Student: Which surface does this nanobody cover? Its target is a UPF0029 domain-containing protein from Phytophthora kernoviae.

Target sequence: MAIIRRSGVKLGPGGLIRAYGAAAQEVLEQAEIIDKVPTQFLRVRTSFSYVDVVKRACEHFTAEFVSQEFTQDATFTLSVPVHNTTQFVDFVKTKSSGRVEVEEL

Starting nanobody: QVQLVESGGGLVRTGGSLRLSCAASGSTSGILLMKWYRQAPGLQREWIATIRNDGRTRYASSVEGRFTGSRENEETVYLYLNNLEPEDTAVYYCEVILAQGGRSYWGQGTQVTVSS

This is the structural model for those sequences.
């Protein structure tokens, strides 16, 4: 499943832009499957050193970015499939030696 | 900034029903979810319900089947409390969580008192 940009918008067939062709059709069918999967929101806070760890985790575990805020550190609000949440948390904690904070919302 | 106002609490007999409401105002674009909690005297605050921006709900096992949450609109949710028992006596709080930064705001609470 792709983590790229099915976030925030629930589209029926008529709402997806046809310019993407057959590849877009395949992504749409995958998105419909993902839309049936239960998800939950996480707040993830980290120094900039571990932003790439969070982004890789999102790709690997099919998390979507709901928002990103960059101030003195990085704060992400994510939508994560419930069945991937433990693995997501373990991944970011392990790769950051516990420096990434994760809170279930 | 966001202000939350809970309302609808009061005194009710055992077996009675109430509808609580939580209304958010201010900079409310991007509400992700709204949650209900309660705190009985001498106990820790207990999560009881979550209402997502898409209307899906989840409940603590202690209230499932008796309490129902619903979203009226982006800024307002309800909690229907049915078959109330004295053990449901508590201050009921609403929390809103915004997508931006996952920021959390709390209301001041509304008292529910269930008499025998």
């Amino acid at each position: 499943m792709a983590i790229i940009r099915r976030s925030g918008v629930k589209l029926g067939p008529g709402g997806l832009i046809r310019a993407y062709g057959a590849a877009a059709q395949e992504v749409l069918e995958q998105a419909e499957i993902i839309d049936k999967v239960p998800t939950q929101f996480l707040r993830v806070r980290t120094s900039f050193s571990y932003v790439d760890v969070v982004k890789r985790a999102c790709e690997h575990f099919t998390a979507e970015f709901v928002s990103q805020e960059f101030t003195q550190d990085a704060t992400f609000t994510l939508s994560v499939p419930v069945h991937n949440t433990t693995q997501f948390v373990d991944f970011v904690k392990t790769k950051s030696s516990g420096r990434v904070e994760v809170e279930e919302l | 900034q966001v202000q939350l106002v809970e309302s609808g609490g009061g005194l009710v007999r055992t077996g009675g029903s109430l509808r609580l409401s939580c209304a958010a105002s201010g900079s409310t674009s991007g509400i992700l979810l709204m949650k209900w909690y309660r705190q009985a005297p001498g106990l820790q605050r207990e999560w009881i319900a979550t209402i997502r921006n898409d209307g899906r709900t989840r409940y603590a096992s202690s209230v499932e089947g008796r309490f129902t949450g619903s979203r009226e609109n982006e800024e307002t949710v309800y909690l229907y409390l049915n078959n109330l028992e004295p053990e449901d006596t508590a201050v009921y709080y609403c929390e809103v969580i915004l997508a931006q930064g996952g920021r959390s705001y709390w209301g001041q609470g509304t008292q529910v008192t269930v008499s025998s």

Tutor: Mostly beta strands, with hydrophobic F41 and L105 among polar residues such as T39, R43, S67 and E69. Numbering is sequential along each chain, without an antibody scheme. All structures and binding effects here are computed, not measured.

Student: Each mutant changes the nanobody's parent sequence, the best so far. What about L33E with G102K?

Tutor: L33 in CDR1 rests on the target's F41 and L105, while the backbone of G102 in CDR3 hydrogen-bonds to target R43 and T77. Predicted binding is far weaker, and no reliable pose emerges. A carboxylate probably suits that hydrophobic patch poorly, and lysine may be repelled by R43, but their effects cannot be separated.

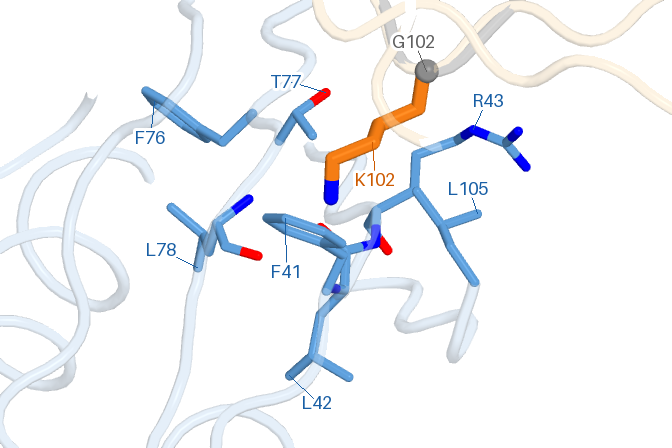
G102K on the parent's pose near target R43 and T77, with the old side chain gray, the new one orange and target residues blue. The close-ups each come from a single predicted structure, whose polar contacts are dashed; the text follows the consensus of the predictions, so the two can differ.

Student: And L33F with I97L, both hydrophobic?

Tutor: I97 in CDR3 shares the target's L105 with L33. This mutant is expected to be a much weaker binder, and its placement is uncertain. Shape may matter here as well as hydrophobicity.

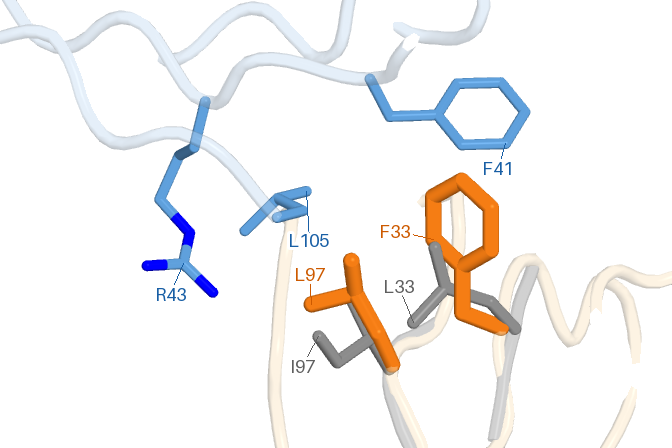
L33F and I97L on the parent's pose, near target F41, R43 and L105.

Student: What does I97L do alone?

Tutor: It replaces the isoleucine against target L105 with its isomer, and is predicted to bind worse. There is no dependable pose to inspect, but moving the branch point may spoil the fit.

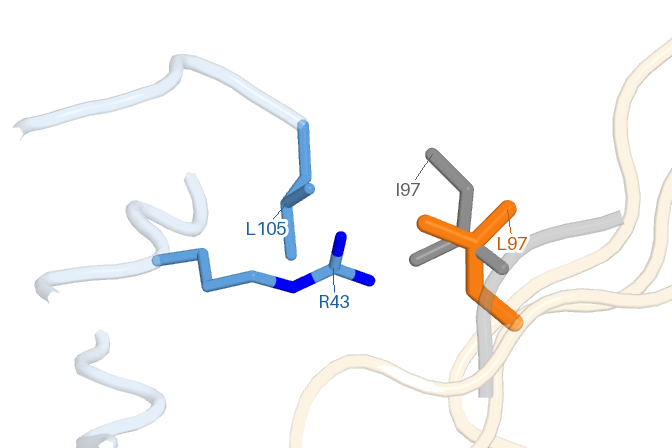
I97L beside target R43 and L105.

Student: How about R52Q in CDR2?

Tutor: R52 hydrogen-bonds to the side chain and backbone of target T39 and lies against F41. Predicted binding is stronger, so this becomes the parent sequence. Glutamine keeps the backbone bond and the F41 contact, and the nanobody's R58 gains a hydrogen bond to the backbone of target L105. A shorter, neutral side chain apparently suffices and may let the neighboring residues settle closer.

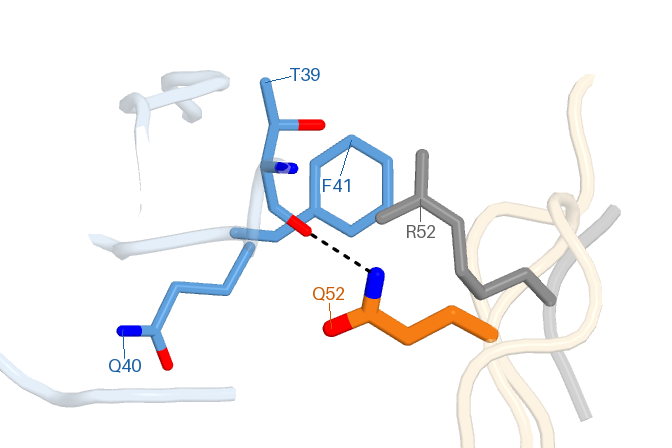
R52Q beside target T39, Q40 and F41.

Student: What happens with A99Y?

Tutor: A99, in CDR3, hydrogen-bonds through its backbone to target S67. The mutation is computed to be highly unfavorable and leaves the pose unresolved. With the backbone so near the target, there may be no room for a ring.

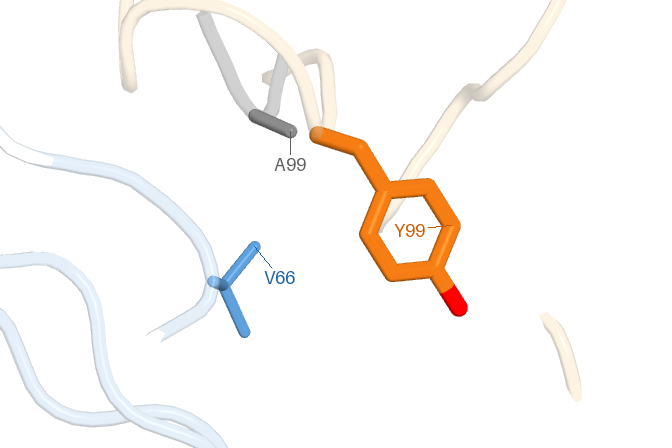
A99Y near target V66.

Student: And L33F with Q52G?

Tutor: L33 contacts target F41 and L105; Q52 contacts F41 and the T39 backbone. The pair is predicted to bind far worse, with no trustworthy pose. Glycine removes a bonding side chain and phenylalanine may crowd the patch, so either could be responsible.

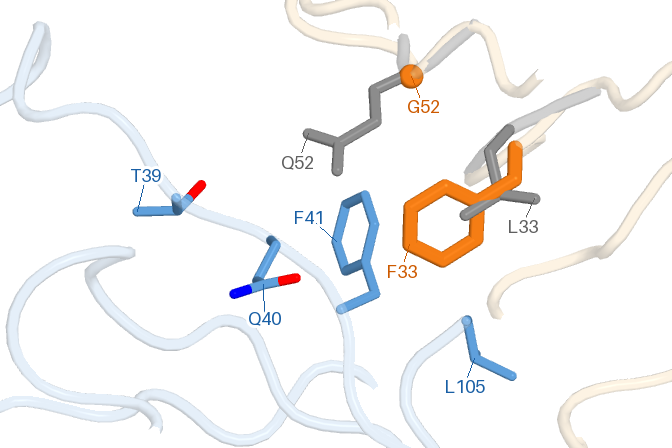
L33F and Q52G on the parent's pose, near target T39, F41 and L105.

Student: What about D54Y with A99L?

Tutor: D54 in CDR2 has no lasting target contact, and A99 has its backbone bond to target S67. Predicted binding is much weaker, and the complex cannot be placed reliably. Bulk at 99 would explain both this and A99Y, although D54Y may contribute.

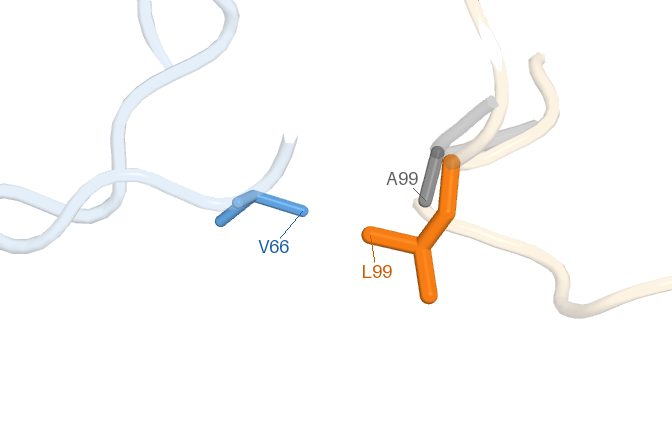
A99L on the parent's pose, near target V66.

Student: Does Q100E change anything?

Tutor: Q100 in CDR3 only grazes target S67. Predicted binding is about the same, and the parent sequence stays. Glutamate grazes S67 too, so the charge probably finds little to attract or repel.

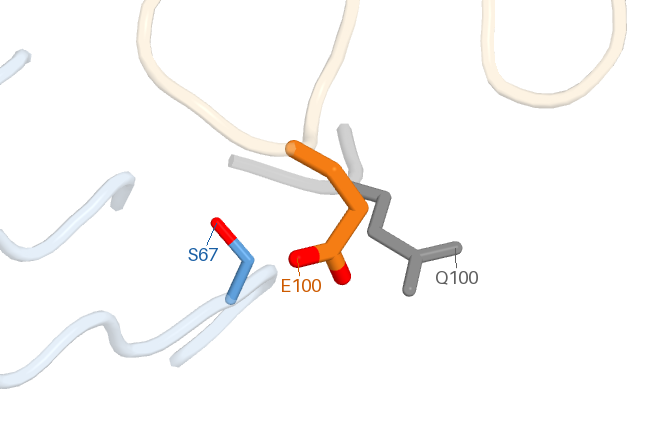
Q100E beside target S67.

Student: How does I97M with G101R fare?

Tutor: I97 sits on target L105, and G101 in CDR3 brushes S67 and E69. The mutant is expected to be a weaker binder. Methionine keeps L105 and reaches R43, while arginine merely skims E69 without forming a salt bridge. Two flexible side chains may cost more to order than their contacts repay.

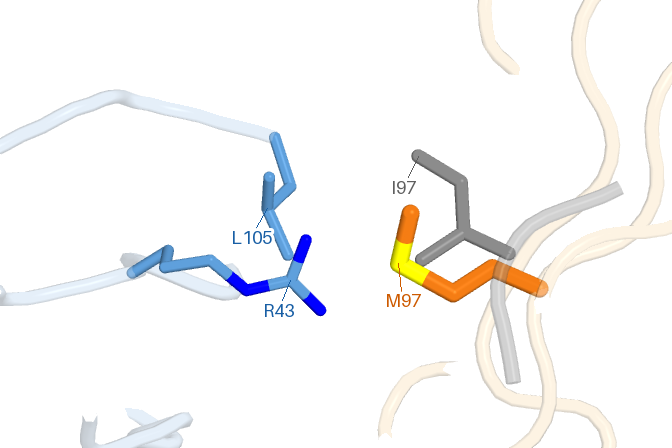
I97M beside target R43 and L105.

Student: And L32F with G102N?

Tutor: L32 in CDR1 nestles against target F41 and V66, and the G102 backbone bonds to R43. Together the mutations are computed to be very unfavorable. No clear pose results; the ring may be too large for leucine's space, but asparagine could also be involved.

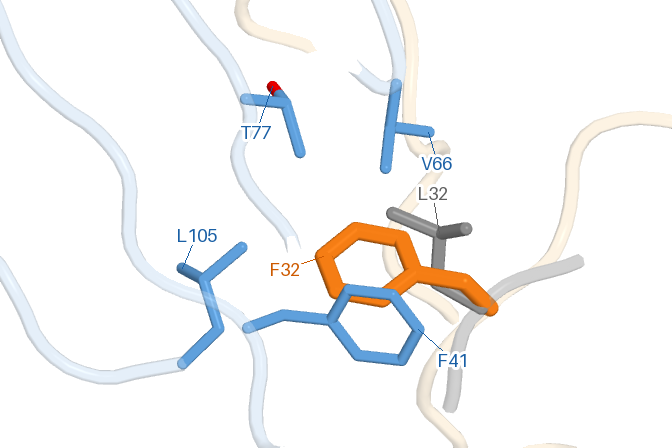
L32F on the parent's pose, near target F41 and V66.

Student: What if I97L is paired with G102L?

Tutor: The old residues provide the contact with target L105 and the backbone bond to R43. This mutant is predicted to bind worse. L97 still meets L105, and L102 lies against R43 and T75 but loses the hydrogen bond. Since I97L was unfavorable alone in an earlier parent sequence, G102L need not be the cause.

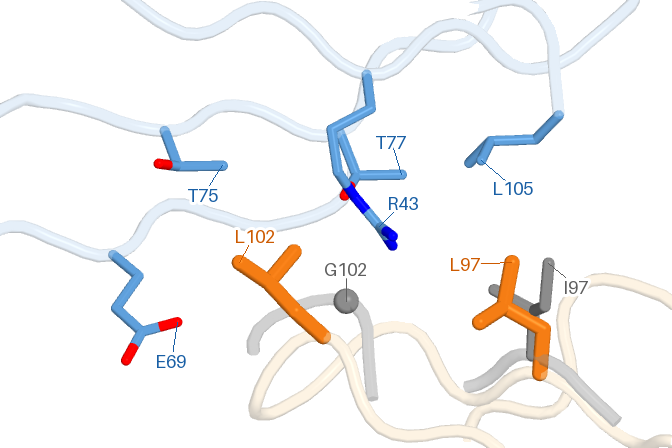
G102L and I97L near target R43, T75 and L105.

Student: And L32F with G102P?

Tutor: Again, L32 touches target F41 and V66, and G102 bonds to R43. Predicted binding is far weaker, without a credible pose. L32F appears in two such mutants, which casts suspicion on it without isolating it.

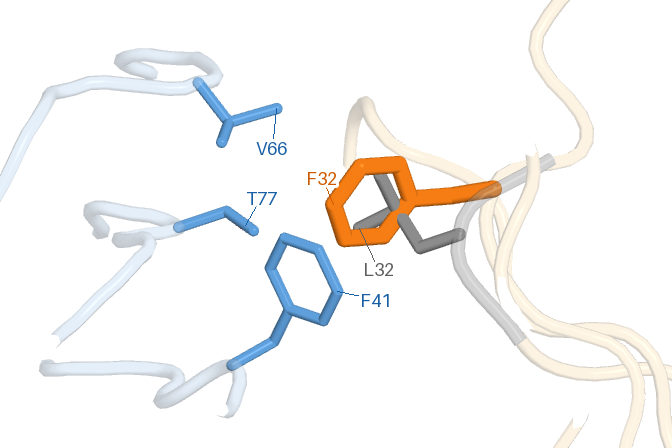
L32F near target F41, V66 and T77.

Student: What about T50S with Q100N?

Tutor: T50 in CDR2 makes no steady contact, and Q100 just reaches target S67. The mutant is expected to be a stronger binder and becomes the parent sequence. S50 lightly touches target L105, N100 has no regular partner, and the backbone bond to S67 passes from A99 to G102. CDR3 may have settled differently, but these small changes do not clearly explain the gain.

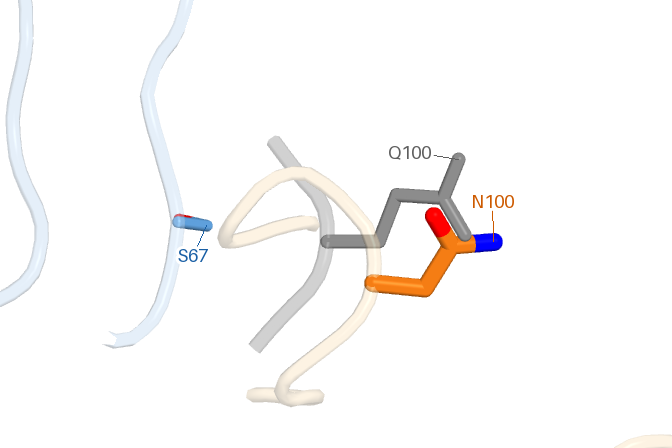
Q100N near target S67.

Student: How about N53D with G101N?

Tutor: N53 in CDR2 skims target F41, and G101 skims S67 and E69. The pair is predicted to bind much worse. Those light contacts persist and the nanobody's R103 gains a salt bridge to target E69, but its R58 loses one to E104. That loss may matter, as may a new negative charge beside F41.

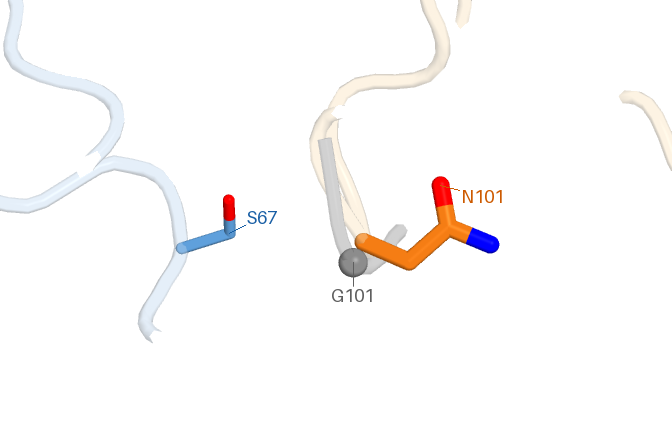
G101N beside target S67.

Student: And G101N with G102P?

Tutor: G101 lies lightly against target S67 and E69, and the G102 backbone bonds to R43 and S67. The combination is computed to be favorable and is carried forward. N101 brushes S67 and T77. P102 keeps the R43 bond, gives up the S67 bond and presses against Q68, E69 and T75. The nanobody's E95 and R103 gain salt bridges to target R43 and E69, respectively.

Proline may stiffen the loop in a useful shape, though neither mutation is isolated. Each also appeared in a much weaker predicted binder, which points to their partners there, L32F and N53D, or to a dependence on the surrounding loop.

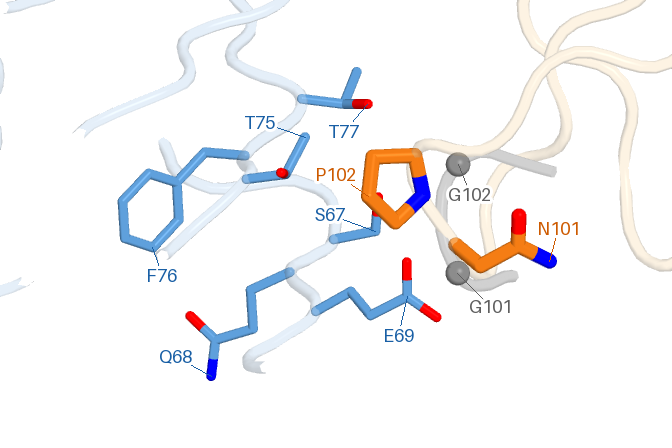
G102P and G101N near target S67, Q68, E69, T75 and T77.

Student: What does L32I with S50A do?

Tutor: L32 contacts target F41 and V66, and S50 grazes L105. Predicted binding is far weaker. I32 keeps only F41, A50 loses its contact, and the pose shifts. The nanobody's L98 and A99 gain backbone bonds, but its K35, R58 and E95 lose salt bridges to target E103, E104 and R43. A small packing change may thus unseat distant charge pairs.

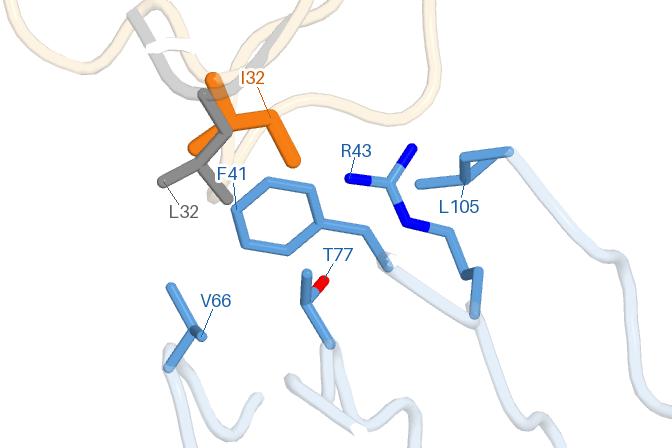
L32I near target F41 and V66.

Student: And R58L?

Tutor: R58 in CDR2 forms a salt bridge with target E104 and hydrogen-bonds to the backbone of E104 and L105. The mutant is expected to be a much weaker binder. Leucine can make none of these bonds, and the pose moves: L98 and A99 gain backbone bonds, but L32 leaves target V66 and K35 leaves E103 and L105. The arginine probably anchors this edge.

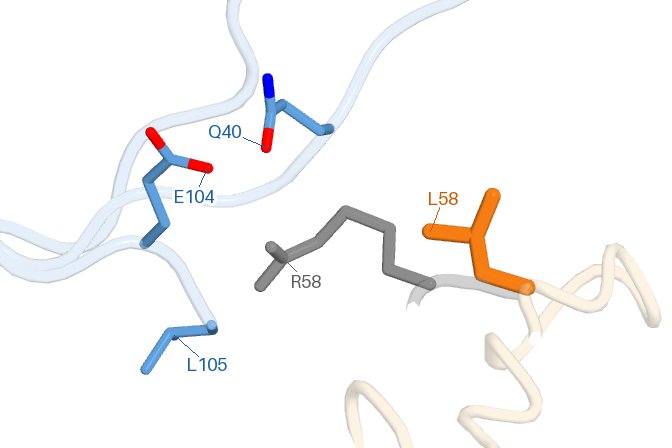
R58L near target Q40, E104 and L105.

Student: Which design comes out best overall?

Tutor: The one carrying T50S, R52Q, Q100N, G101N and G102P. It is predicted to bind far better than the start, with a confidently modelled interface.

Final nanobody: QVQLVESGGGLVRTGGSLRLSCAASGSTSGILLMKWYRQAPGLQREWIASIQNDGRTRYASSVEGRFTGSRENEETVYLYLNNLEPEDTAVYYCEVILANNPRSYWGQGTQVTVSS

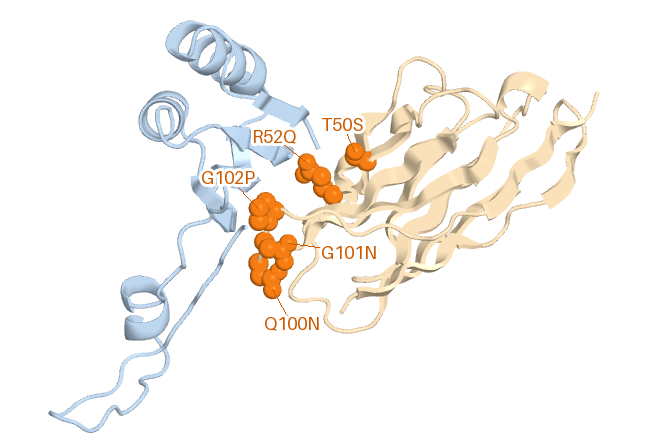
The final complex, with the target pale blue, the nanobody pale orange and side chains that differ from the start as orange spheres.

Student: So what does this target want from a binder?

Tutor: The predictions favor closely fitted aliphatic side chains over the target's F41, V66 and L105: leucine at nanobody positions 32 and 33, and isoleucine at 97. Around them, they favor complementary charges, with R58 facing target E104, K35 facing E103, E95 facing R43 and R103 facing E69. Of those four, only R58 was tested directly.

Glutamine at 52 suits the target's T39 backbone and F41. In CDR3, the predictions favor a small residue at 99 and the N101 and P102 pair, with a backbone bond to target R43, while position 100 seems tolerant.

They disfavor losing R58, adding bulk at 99 and swapping I97 for leucine. Aromatic rings at 32 or 33 and acidic residues beside target F41 also look worth avoiding, although that evidence comes only from paired mutations.